The target is dihydroxyacetone phosphatase from bacteria, in a sequence that may be a single domain of it.

Target: MDLLRSKKGFICDMDGVIYHGERLLPGVKEFVEWLYAENKKFLFLTNASGKTPKELQVKLARMGLDVDESHFYTSALATANFIRTQAPGSSAYIIGAPGLFNALYEAGIMTNGVDPEYVVVGETNNYNYESILKAVHLVQNGAKLIGTNTDMTGPSESGIIPPAAR

Starting binder, a 67-residue minibinder: RRYAIPPARDANGHPVTVILLFSDDDDDGDDRGPILLYDDEESFDPQAGFELANAVKSSDESYEVYN

Computed backbone of the complex, before any changes:
Amino acid sequence: MDLLRSKKGFICDMDGVIYHGERLLPGVKEFVEWLYAENKKFLFLTNASGKTPKELQVKLARMGLDVDESHFYTSALATANFIRTQAPGSSAYIIGAPGLFNALYEAGIMTNGVDPEYVVVGETNNYNYESILKAVHLVQNGAKLIGTNTDMTGPSESGIIPPAAR
Amino acid sequence: RRYAIPPARDANGHPVTVILLFSDDDDDGDDRGPILLYDDEESFDPQAGFELANAVKSSDESYEVYN
């Protein structure tokens, strides 16, 4: 318990730590209020690449917890920052939900369906055969494949990120 | 009562204290949500923290949970 007072930064997983389903876990509101009152640095992590930080802010607000959108870090943002660090200003062919497109756009990663440096695949309910075939073609022609929805942190240079290794 | 794992290091080599939370009120089981505690603001790195949190969640056999 005294351990928390001595720390300056807090990075928390969301599901199972902050909430379960649509209900805040016990003590979370008091903890977050303490983080703000003490000016601690904190960030909430999620592996869900389809939601933006603003959408997560709204979700928590519905549960009664007010957290500014700057305190969220999604797998889409992690992917975008990885590419920005490895190859600033590169281009990608993107399969995913709008949150992934927004993250890559904000990182300066341009969309490119012809000869991208990367093929980025995130969570979406709308995979289609033609998009998948195009992604395969681009990877075969040299694009690096990166996935956002895995138990692993960002991709290696090979771009293979199996959620369960098949 | 919360559980603590021995200190780990993030991708930048900075020591990070990792806490795994289990709740008796949940359906129990393997809901392990790490909380990463940083000693100073200079060590606070969202990308390195994201990578460490995911590694902890996927390598439950590598950690022995003690108080």
């Amino acid at each position: 318990m005294d351990l928390l007072r001595s720390k300056k930064g807090f990075i928390c997983d969301m599901d199972g730590v902050i909430y379960h389903g649509e209900r805040l876990l016990p003590g979370v509101k008091e903890f977050v209020e303490w983080l703000y009152a003490e000016n601690k640095k904190f960030l909430f992590l999620t592996n869900a690449s389809g939601k933006t930080p603003k959408e997560l802010q709204v979700k928590l607000a519905r549960m009664g917890l007010d957290v500014d959108e700057s305190h969220f870090y999604t797998s889409a943002l992690a992917t975008a920052n990885f590419i920005r660090t490895q190859a600033p200003g590169s281009s990608a062919y993107i399969i995913g939900a709008p949150g992934l497109f927004n993250a890559l756009y904000e990182a300066g990663i341009m969309t490119n369906g012809v000869d991208p440096e990367y093929v980025v695949v995130g969570e979406t309910n709308n995979y289609n055969y033609e998009s998948i075939l195009k992604a395969v073609h681009l990877v075969q022609n040299g694009a690096k494949l990166i996935g956002t929805n895995t138990d692993m942190t960002g991709p290696s240079e090979s771009g293979i990120i199996p959620p369960a290794a098949r | 009562r919360r559980y603590a794992i021995p200190p780990a290091r993030d991708a930048n080599g900075h020591p990070v204290t990792v806490i795994l939370l289990f709740s008796d009120d949940d359906d129990d089981g393997d809901d392990r949500g790490p909380i990463l505690l940083y000693d100073d603001e200079e060590s606070f790195d969202p990308q390195a923290g994201f990578e460490l949190a995911n590694a902890v969640k996927s390598s439950d056999e590598s950690y022995e949970v003690y108080n």

Every structure here, and every verdict on binding, is computed from a modelled interface and not measured at the bench.

The first variant puts valine in place of Ile19, on the binder's second strand. Computed binding holds level, so the parent sequence stays as it is. Ile19 only brushes the target's Leu3 and Leu4, and Val19 has no lasting contact at all. My inference is that a slightly smaller greasy side chain costs little where there is so little contact to lose.

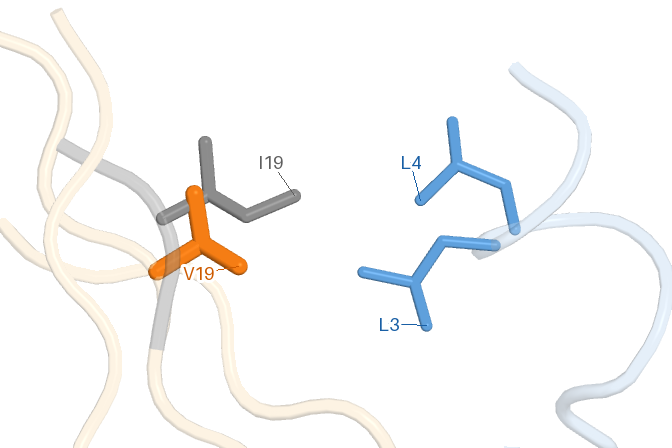
Valine in place of Ile19, near target residues Leu3 and Leu4, with the old side chain gray, the new one orange and the target blue. The close-ups each come from a single predicted structure, whose polar contacts are dashed; the text follows the consensus of the predictions, so the two can differ.

Next come three edits together: phenylalanine in place of Arg32 and arginine in place of Glu41, both in loops, and isoleucine in place of Ala53 on helix 1. Computed binding is essentially unchanged, and the parent stays. Yet the contacts do shift. Ile53 now packs against the target's Ile11, Asp13 and Leu45, where Ala53 merely grazes Leu45. Arg41 still lies against the target's Lys41, and its side chain hydrogen-bonds to the backbone of Asn39. Perhaps setting one positive charge beside another offsets the new contacts, though that is only an inference.

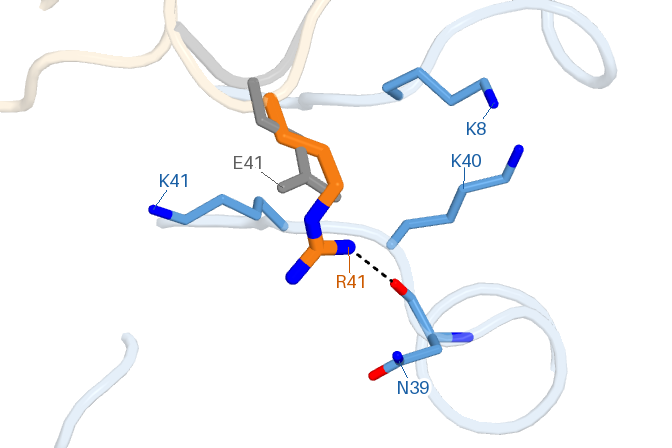
Arginine in place of Glu41, with target residues Asn39 and Lys41.

Now leucine in place of Phe44, in a loop, and glycine in place of Glu51, on helix 1. Computed binding goes down, and by a lot; the parent is kept. In the parent, Phe44 lies across the target's Gly9, Phe10, Ile11, Lys41 and Phe42, while Glu51 touches nothing steadily. The model can no longer place this variant with confidence, so there are no new contacts to read. Leucine is greasy but smaller and not aromatic, which may leave that broad surface poorly covered. The two edits are not separated.

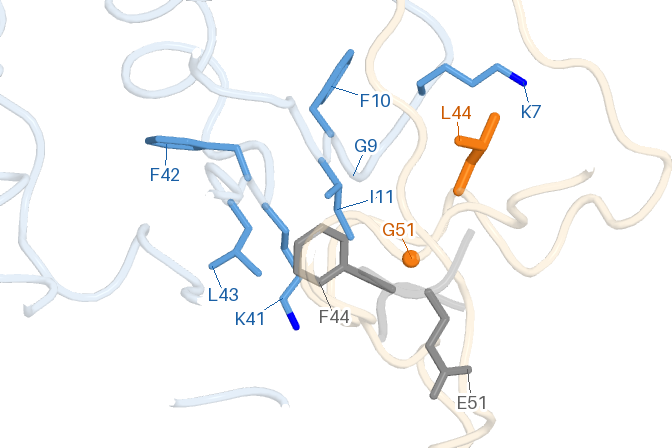
Leucine in place of Phe44 and glycine in place of Glu51, laid onto the parent's pose, with target residues Phe10, Ile11 and Phe42.

The next variant has leucine in place of Ile35, on strand 3, with alanine in place of Asp39 and lysine in place of Asp40, both in the loop after it. Down goes computed binding again, steeply, and the parent survives. There, Ile35 packs on the target's Cys12 and Val17, Asp39 forms a salt bridge with Lys7, and Asp40 skims Lys8. With the variant, the predicted placement falls apart. A likely reason is charge: two acids disappear, and a lysine arrives, beside a positive patch of the target. Which edit does the harm remains open.

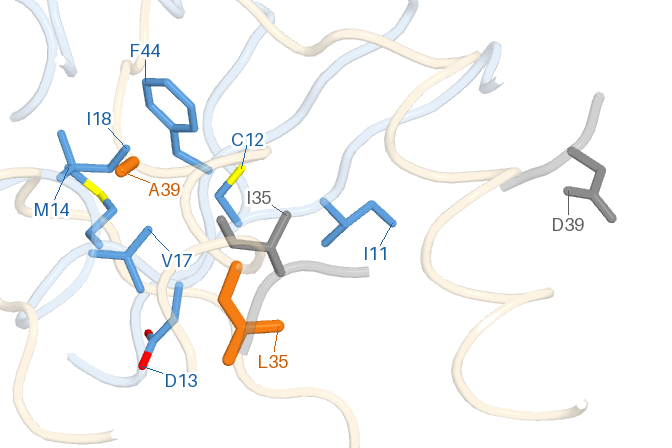
Leucine in place of Ile35 and alanine in place of Asp39, laid onto the parent's pose, with target residues Cys12, Asp13 and Val17.

Three greasy positions change next: phenylalanine in place of Leu37 on strand 3, histidine in place of Phe44, and methionine in place of Phe50 on helix 1. This too sends computed binding down sharply, and the parent carries on. Leu37 packs on the target's Leu3, Leu4, Lys7 and Phe10, and Phe50 covers Leu45, Tyr73, Ser75 and Ala78. No trustworthy docking comes back for the variant. Histidine is more polar than phenylalanine, so it may suit the surface under position 44 badly, but the blame can't be divided among the three.

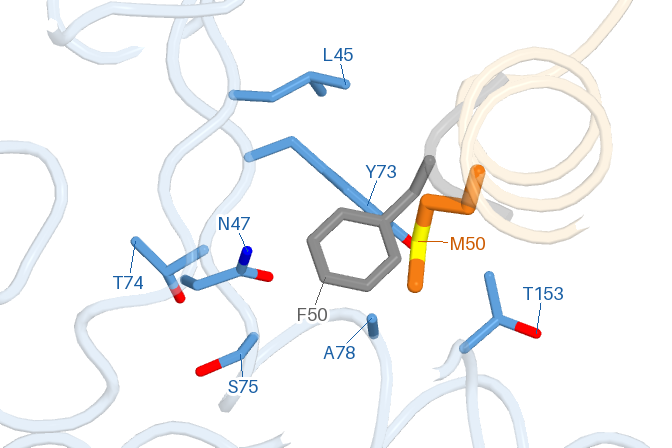
Methionine in place of Phe50, laid onto the parent's pose, with target residues Leu45, Tyr73, Ser75 and Ala78.

Here we have serine in place of Gly33, on strand 3, plus proline in place of Gln47 and alanine in place of Glu51, both on helix 1. Computed binding drops heavily, and the parent remains. Gln47 hydrogen-bonds to the target's Tyr73 and packs on Ala78; Gly33 just grazes Asp13 and Val17. The variant's pose is too uncertain to interpret. Proline's side chain can't make the hydrogen bond that glutamine's does, which may matter, but three edits are tangled together.

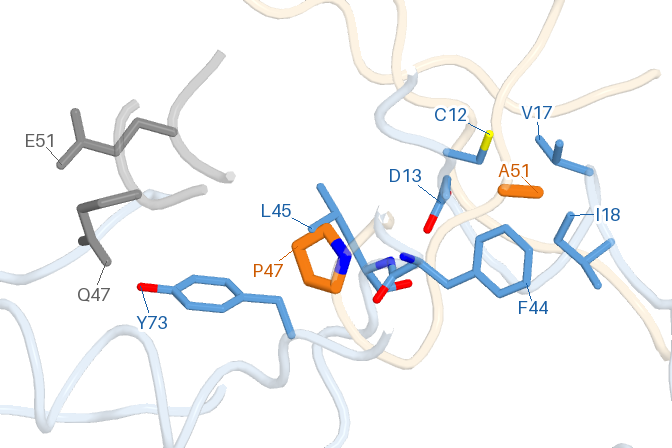
Proline in place of Gln47 and alanine in place of Glu51, laid onto the parent's pose, with target residues Leu45 and Tyr73.

Serine in place of Gly33 returns, this time with glutamate in place of Asp39. Computed binding goes up by a large step, and this variant becomes the parent sequence. The side chain of Ser33 hydrogen-bonds to the backbone of the target's Asp15, and the residue packs on Gly16. Glu39 keeps the salt bridge to Lys7 and packs on it as well. Some contacts vanish, including Leu21 on Val17. I infer that a small polar side chain helps at 33, where glycine has none to offer, but the pair isn't split here.

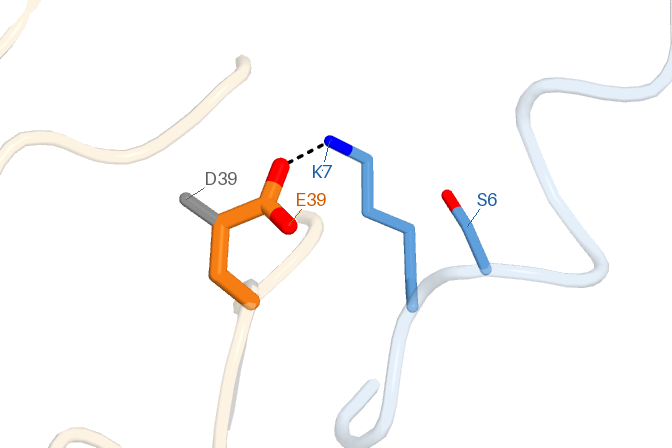
Glutamate in place of Asp39, with target residues Ser6 and Lys7.

From this new parent, try tryptophan in place of Glu39 and serine in place of Asn54, on helix 1. Computed binding tumbles, and the parent holds its place. Glu39 has its salt bridge to Lys7, and Asn54 hydrogen-bonds to the target's Asn47. The model loses its confident placement. Tryptophan carries no charge to pair with Lys7, a plausible cause, although the serine edit may share it.

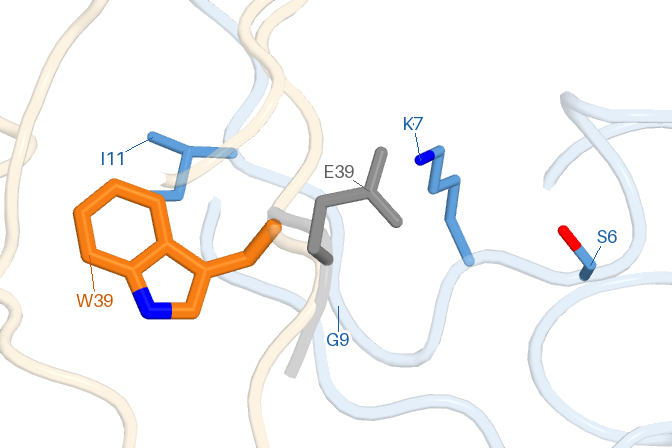
Tryptophan in place of Glu39, with target residues Ser6, Lys7, Gly9 and Ile11.

A single edit now: alanine in place of Pro34, on strand 3. Computed binding goes up, and the variant is the new parent. Pro34 packs on the target's Asp13 and shares a backbone hydrogen bond with it. Ala34 keeps that bond, and its backbone makes a further one to Asp13. That fits plain chemistry, since proline's backbone has less capacity for hydrogen bonding than alanine's. Lys57 also packs on Asp13 again, while Ser33 loses its packing on Gly16.

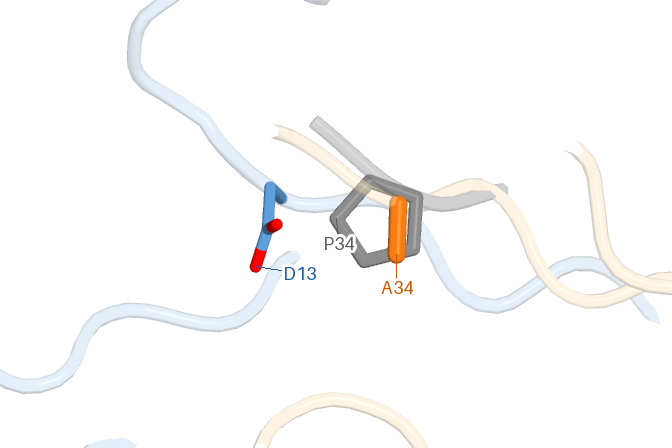
Alanine in place of Pro34, beside target residue Asp13.

That same position takes glutamate in place of Ala34, along with methionine in place of Leu36, on strand 3, and methionine in place of Phe44. Computed binding falls a long way, leaving the parent unchanged. Leu36 pairs with the target's Ile11 through the backbone and packs on it. No dependable pose emerges for the variant. Glu34 would bring a negative charge next to Asp13, also negative, which is one likely problem among three edits.

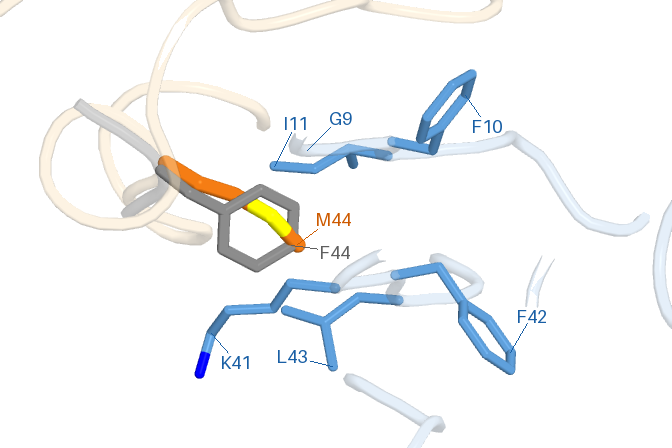
Methionine in place of Phe44, with target residues Phe10, Ile11, Phe42 and Leu43.

Next, aspartate in place of Arg32, tyrosine in place of Ser33 and arginine in place of Lys57, on helix 1. Computed binding is far lower, and the parent stands. Oddly, the contacts look healthy. Tyr33 packs on the target's Asp15, Gly16 and Val17, though the hydrogen bond from Ser33 is gone, and Arg57 keeps both the packing and the salt bridge with Asp13. These contacts don't account for so large a fall.

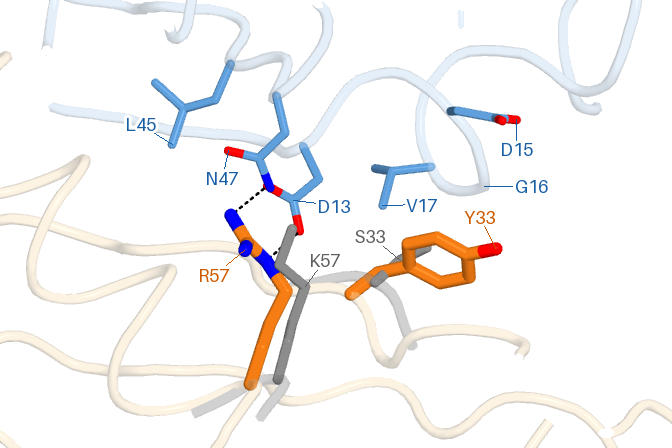
Tyrosine in place of Ser33 and arginine in place of Lys57, with target residues Asp13, Asp15, Gly16 and Val17.

Now lysine in place of Leu37 and aspartate in place of Glu39. Computed binding plunges, so the parent is retained. Leu37 packs on the target's Leu4, Lys7 and Phe10 here. The variant has no reliable pose, and so no contacts that could explain the loss.

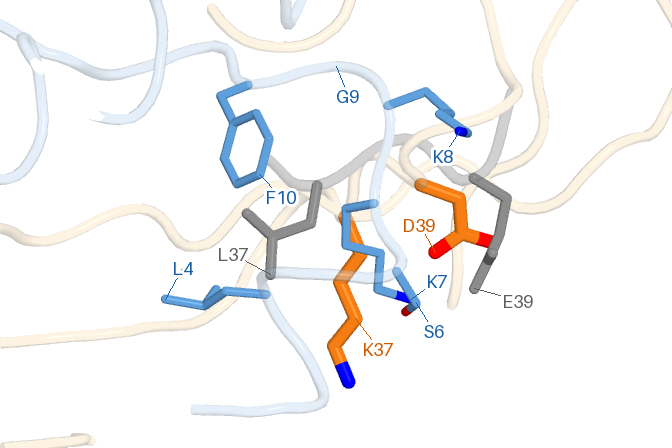
Lysine in place of Leu37 and aspartate in place of Glu39, laid onto the parent's pose, with target residues Leu4, Lys7 and Phe10.

Aspartate in place of Glu39 appears again, now with valine in place of Ala34 and isoleucine in place of Glu51. Computed binding stays about where it was, and so does the parent. Val34 retains both backbone hydrogen bonds to the target's Asp13, and Asp39 retains the salt bridge to Lys7. Either acid can supply the negative charge, which probably helps explain the tie.

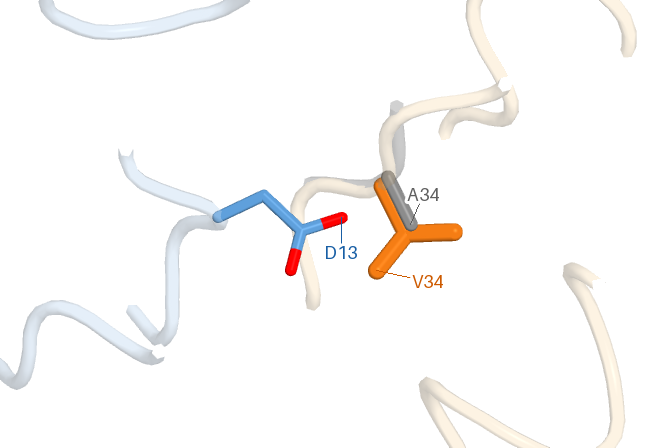
Valine in place of Ala34, beside target residue Asp13.

Lysine in place of Leu37 also comes back, paired with aspartate in place of Gly29, a loop residue without steady target contact. Computed binding sinks dramatically, and the parent persists. Once more the placement is unreliable, and the cause can't be read from contacts.

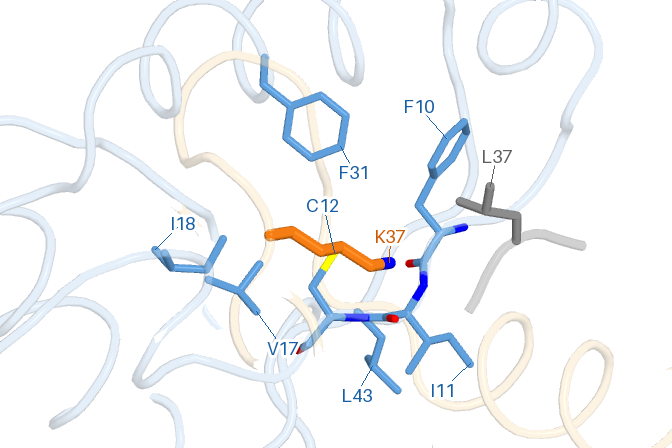
Lysine in place of Leu37, laid onto the parent's pose, with target residues Phe10, Ile11 and Leu43.

So take lysine in place of Leu37 alone. Computed binding still goes far down, and the parent is untouched. This isolates the edit: in this parent, Lys37 by itself is enough to lose the confident pose.

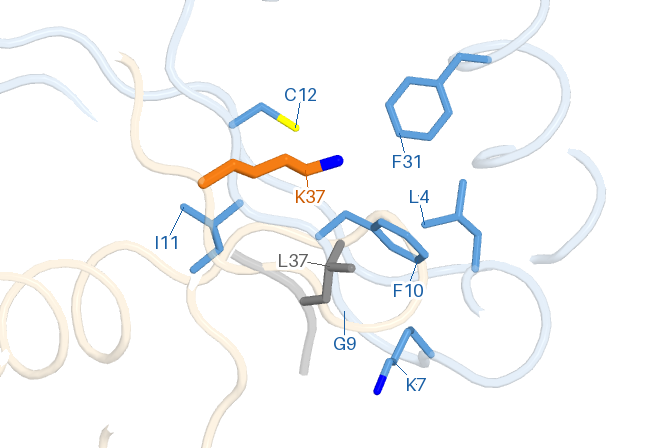
Lysine in place of Leu37 as a single edit, laid onto the parent's pose, with target residues Leu4, Lys7 and Phe10.

Keep lysine in place of Leu37 and aspartate in place of Glu39, and add valine in place of Pro6, on strand 1. Computed binding goes up, and this becomes the parent sequence. Lys37 now packs on the target's Lys7 and Phe10, and Asp39 holds its salt bridge to Lys7. Val6, like Pro6, has no steady target contact, yet it is the only difference from the earlier pair that collapses. Valine generally suits a strand better than proline, so it may steady the binder itself, but the contacts don't show that.

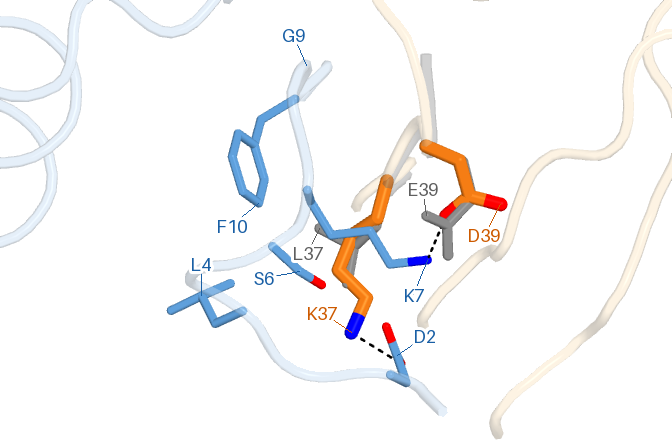
Lysine in place of Leu37 and aspartate in place of Glu39, with target residues Lys7 and Phe10.

On that parent, leucine in place of Ala34 joins aspartate in place of Lys57. Computed binding goes down, plainly though not drastically, and the parent stays. Leu34 keeps both backbone hydrogen bonds and adds packing on the target's Asp13. Asp57 loses the salt bridge and all steady contact. Setting an acid near Asp13 probably hurts, but Leu34's share is unknown.

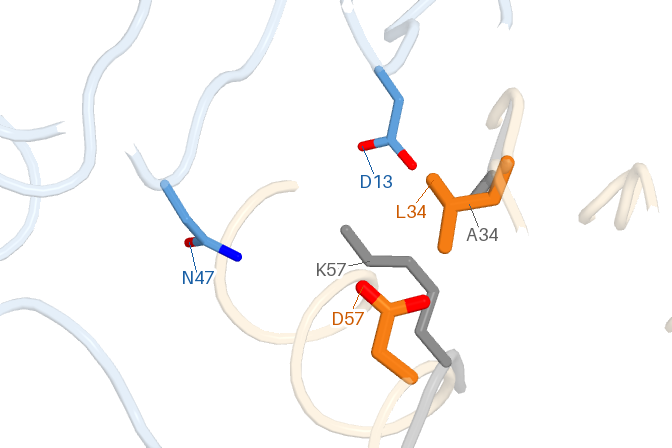
Leucine in place of Ala34 and aspartate in place of Lys57, with target residues Asp13 and Asn47.

The best design overall is therefore the parent with Val6, Ser33, Ala34 and Lys37, predicted to bind far better than the start. Position 39 is back to its original aspartate.

Final binder: RRYAIVPARDANGHPVTVILLFSDDDDDGDDRSAILKYDDEESFDPQAGFELANAVKSSDESYEVYN

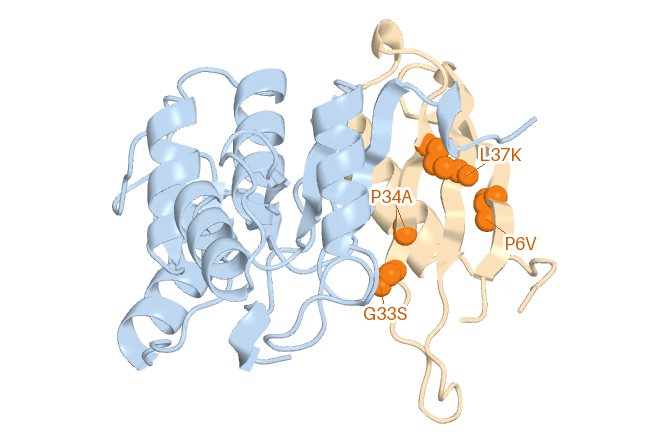
The whole final complex, target pale blue and binder pale orange, with the side chains that differ from the start as orange spheres.

What does this target want, as far as the predictions go? They favor a third strand that pairs with the target's edge through the backbones of residues 34, 36 and 38. At 34, alanine beats proline in a clean comparison; valine, in company, ties with alanine, and glutamate appears only in a collapse. At 33, serine looks good beside an acid at 39, but it doesn't rescue the variant with Pro47.

They favor phenylalanine at 44 and 50, over the target's greasy surface. Leucine, histidine and methionine at 44 all coincide with steep losses, though never alone. Gln47 and Asn54 offer polar side chains to Tyr73 and Asn47, and the variants that replace them do badly, again with other edits present.

Charge deserves care. An acid at 39, aspartate or glutamate, suits Lys7, and a lysine at 57 suits Asp13. The predictions advise against removing the first, or placing new acids near Asp13. Position 37 depends on its surroundings: lysine fails alone, yet works with Val6 and Asp39. So test an edit in its context, and remember that a residue far from the target can still matter.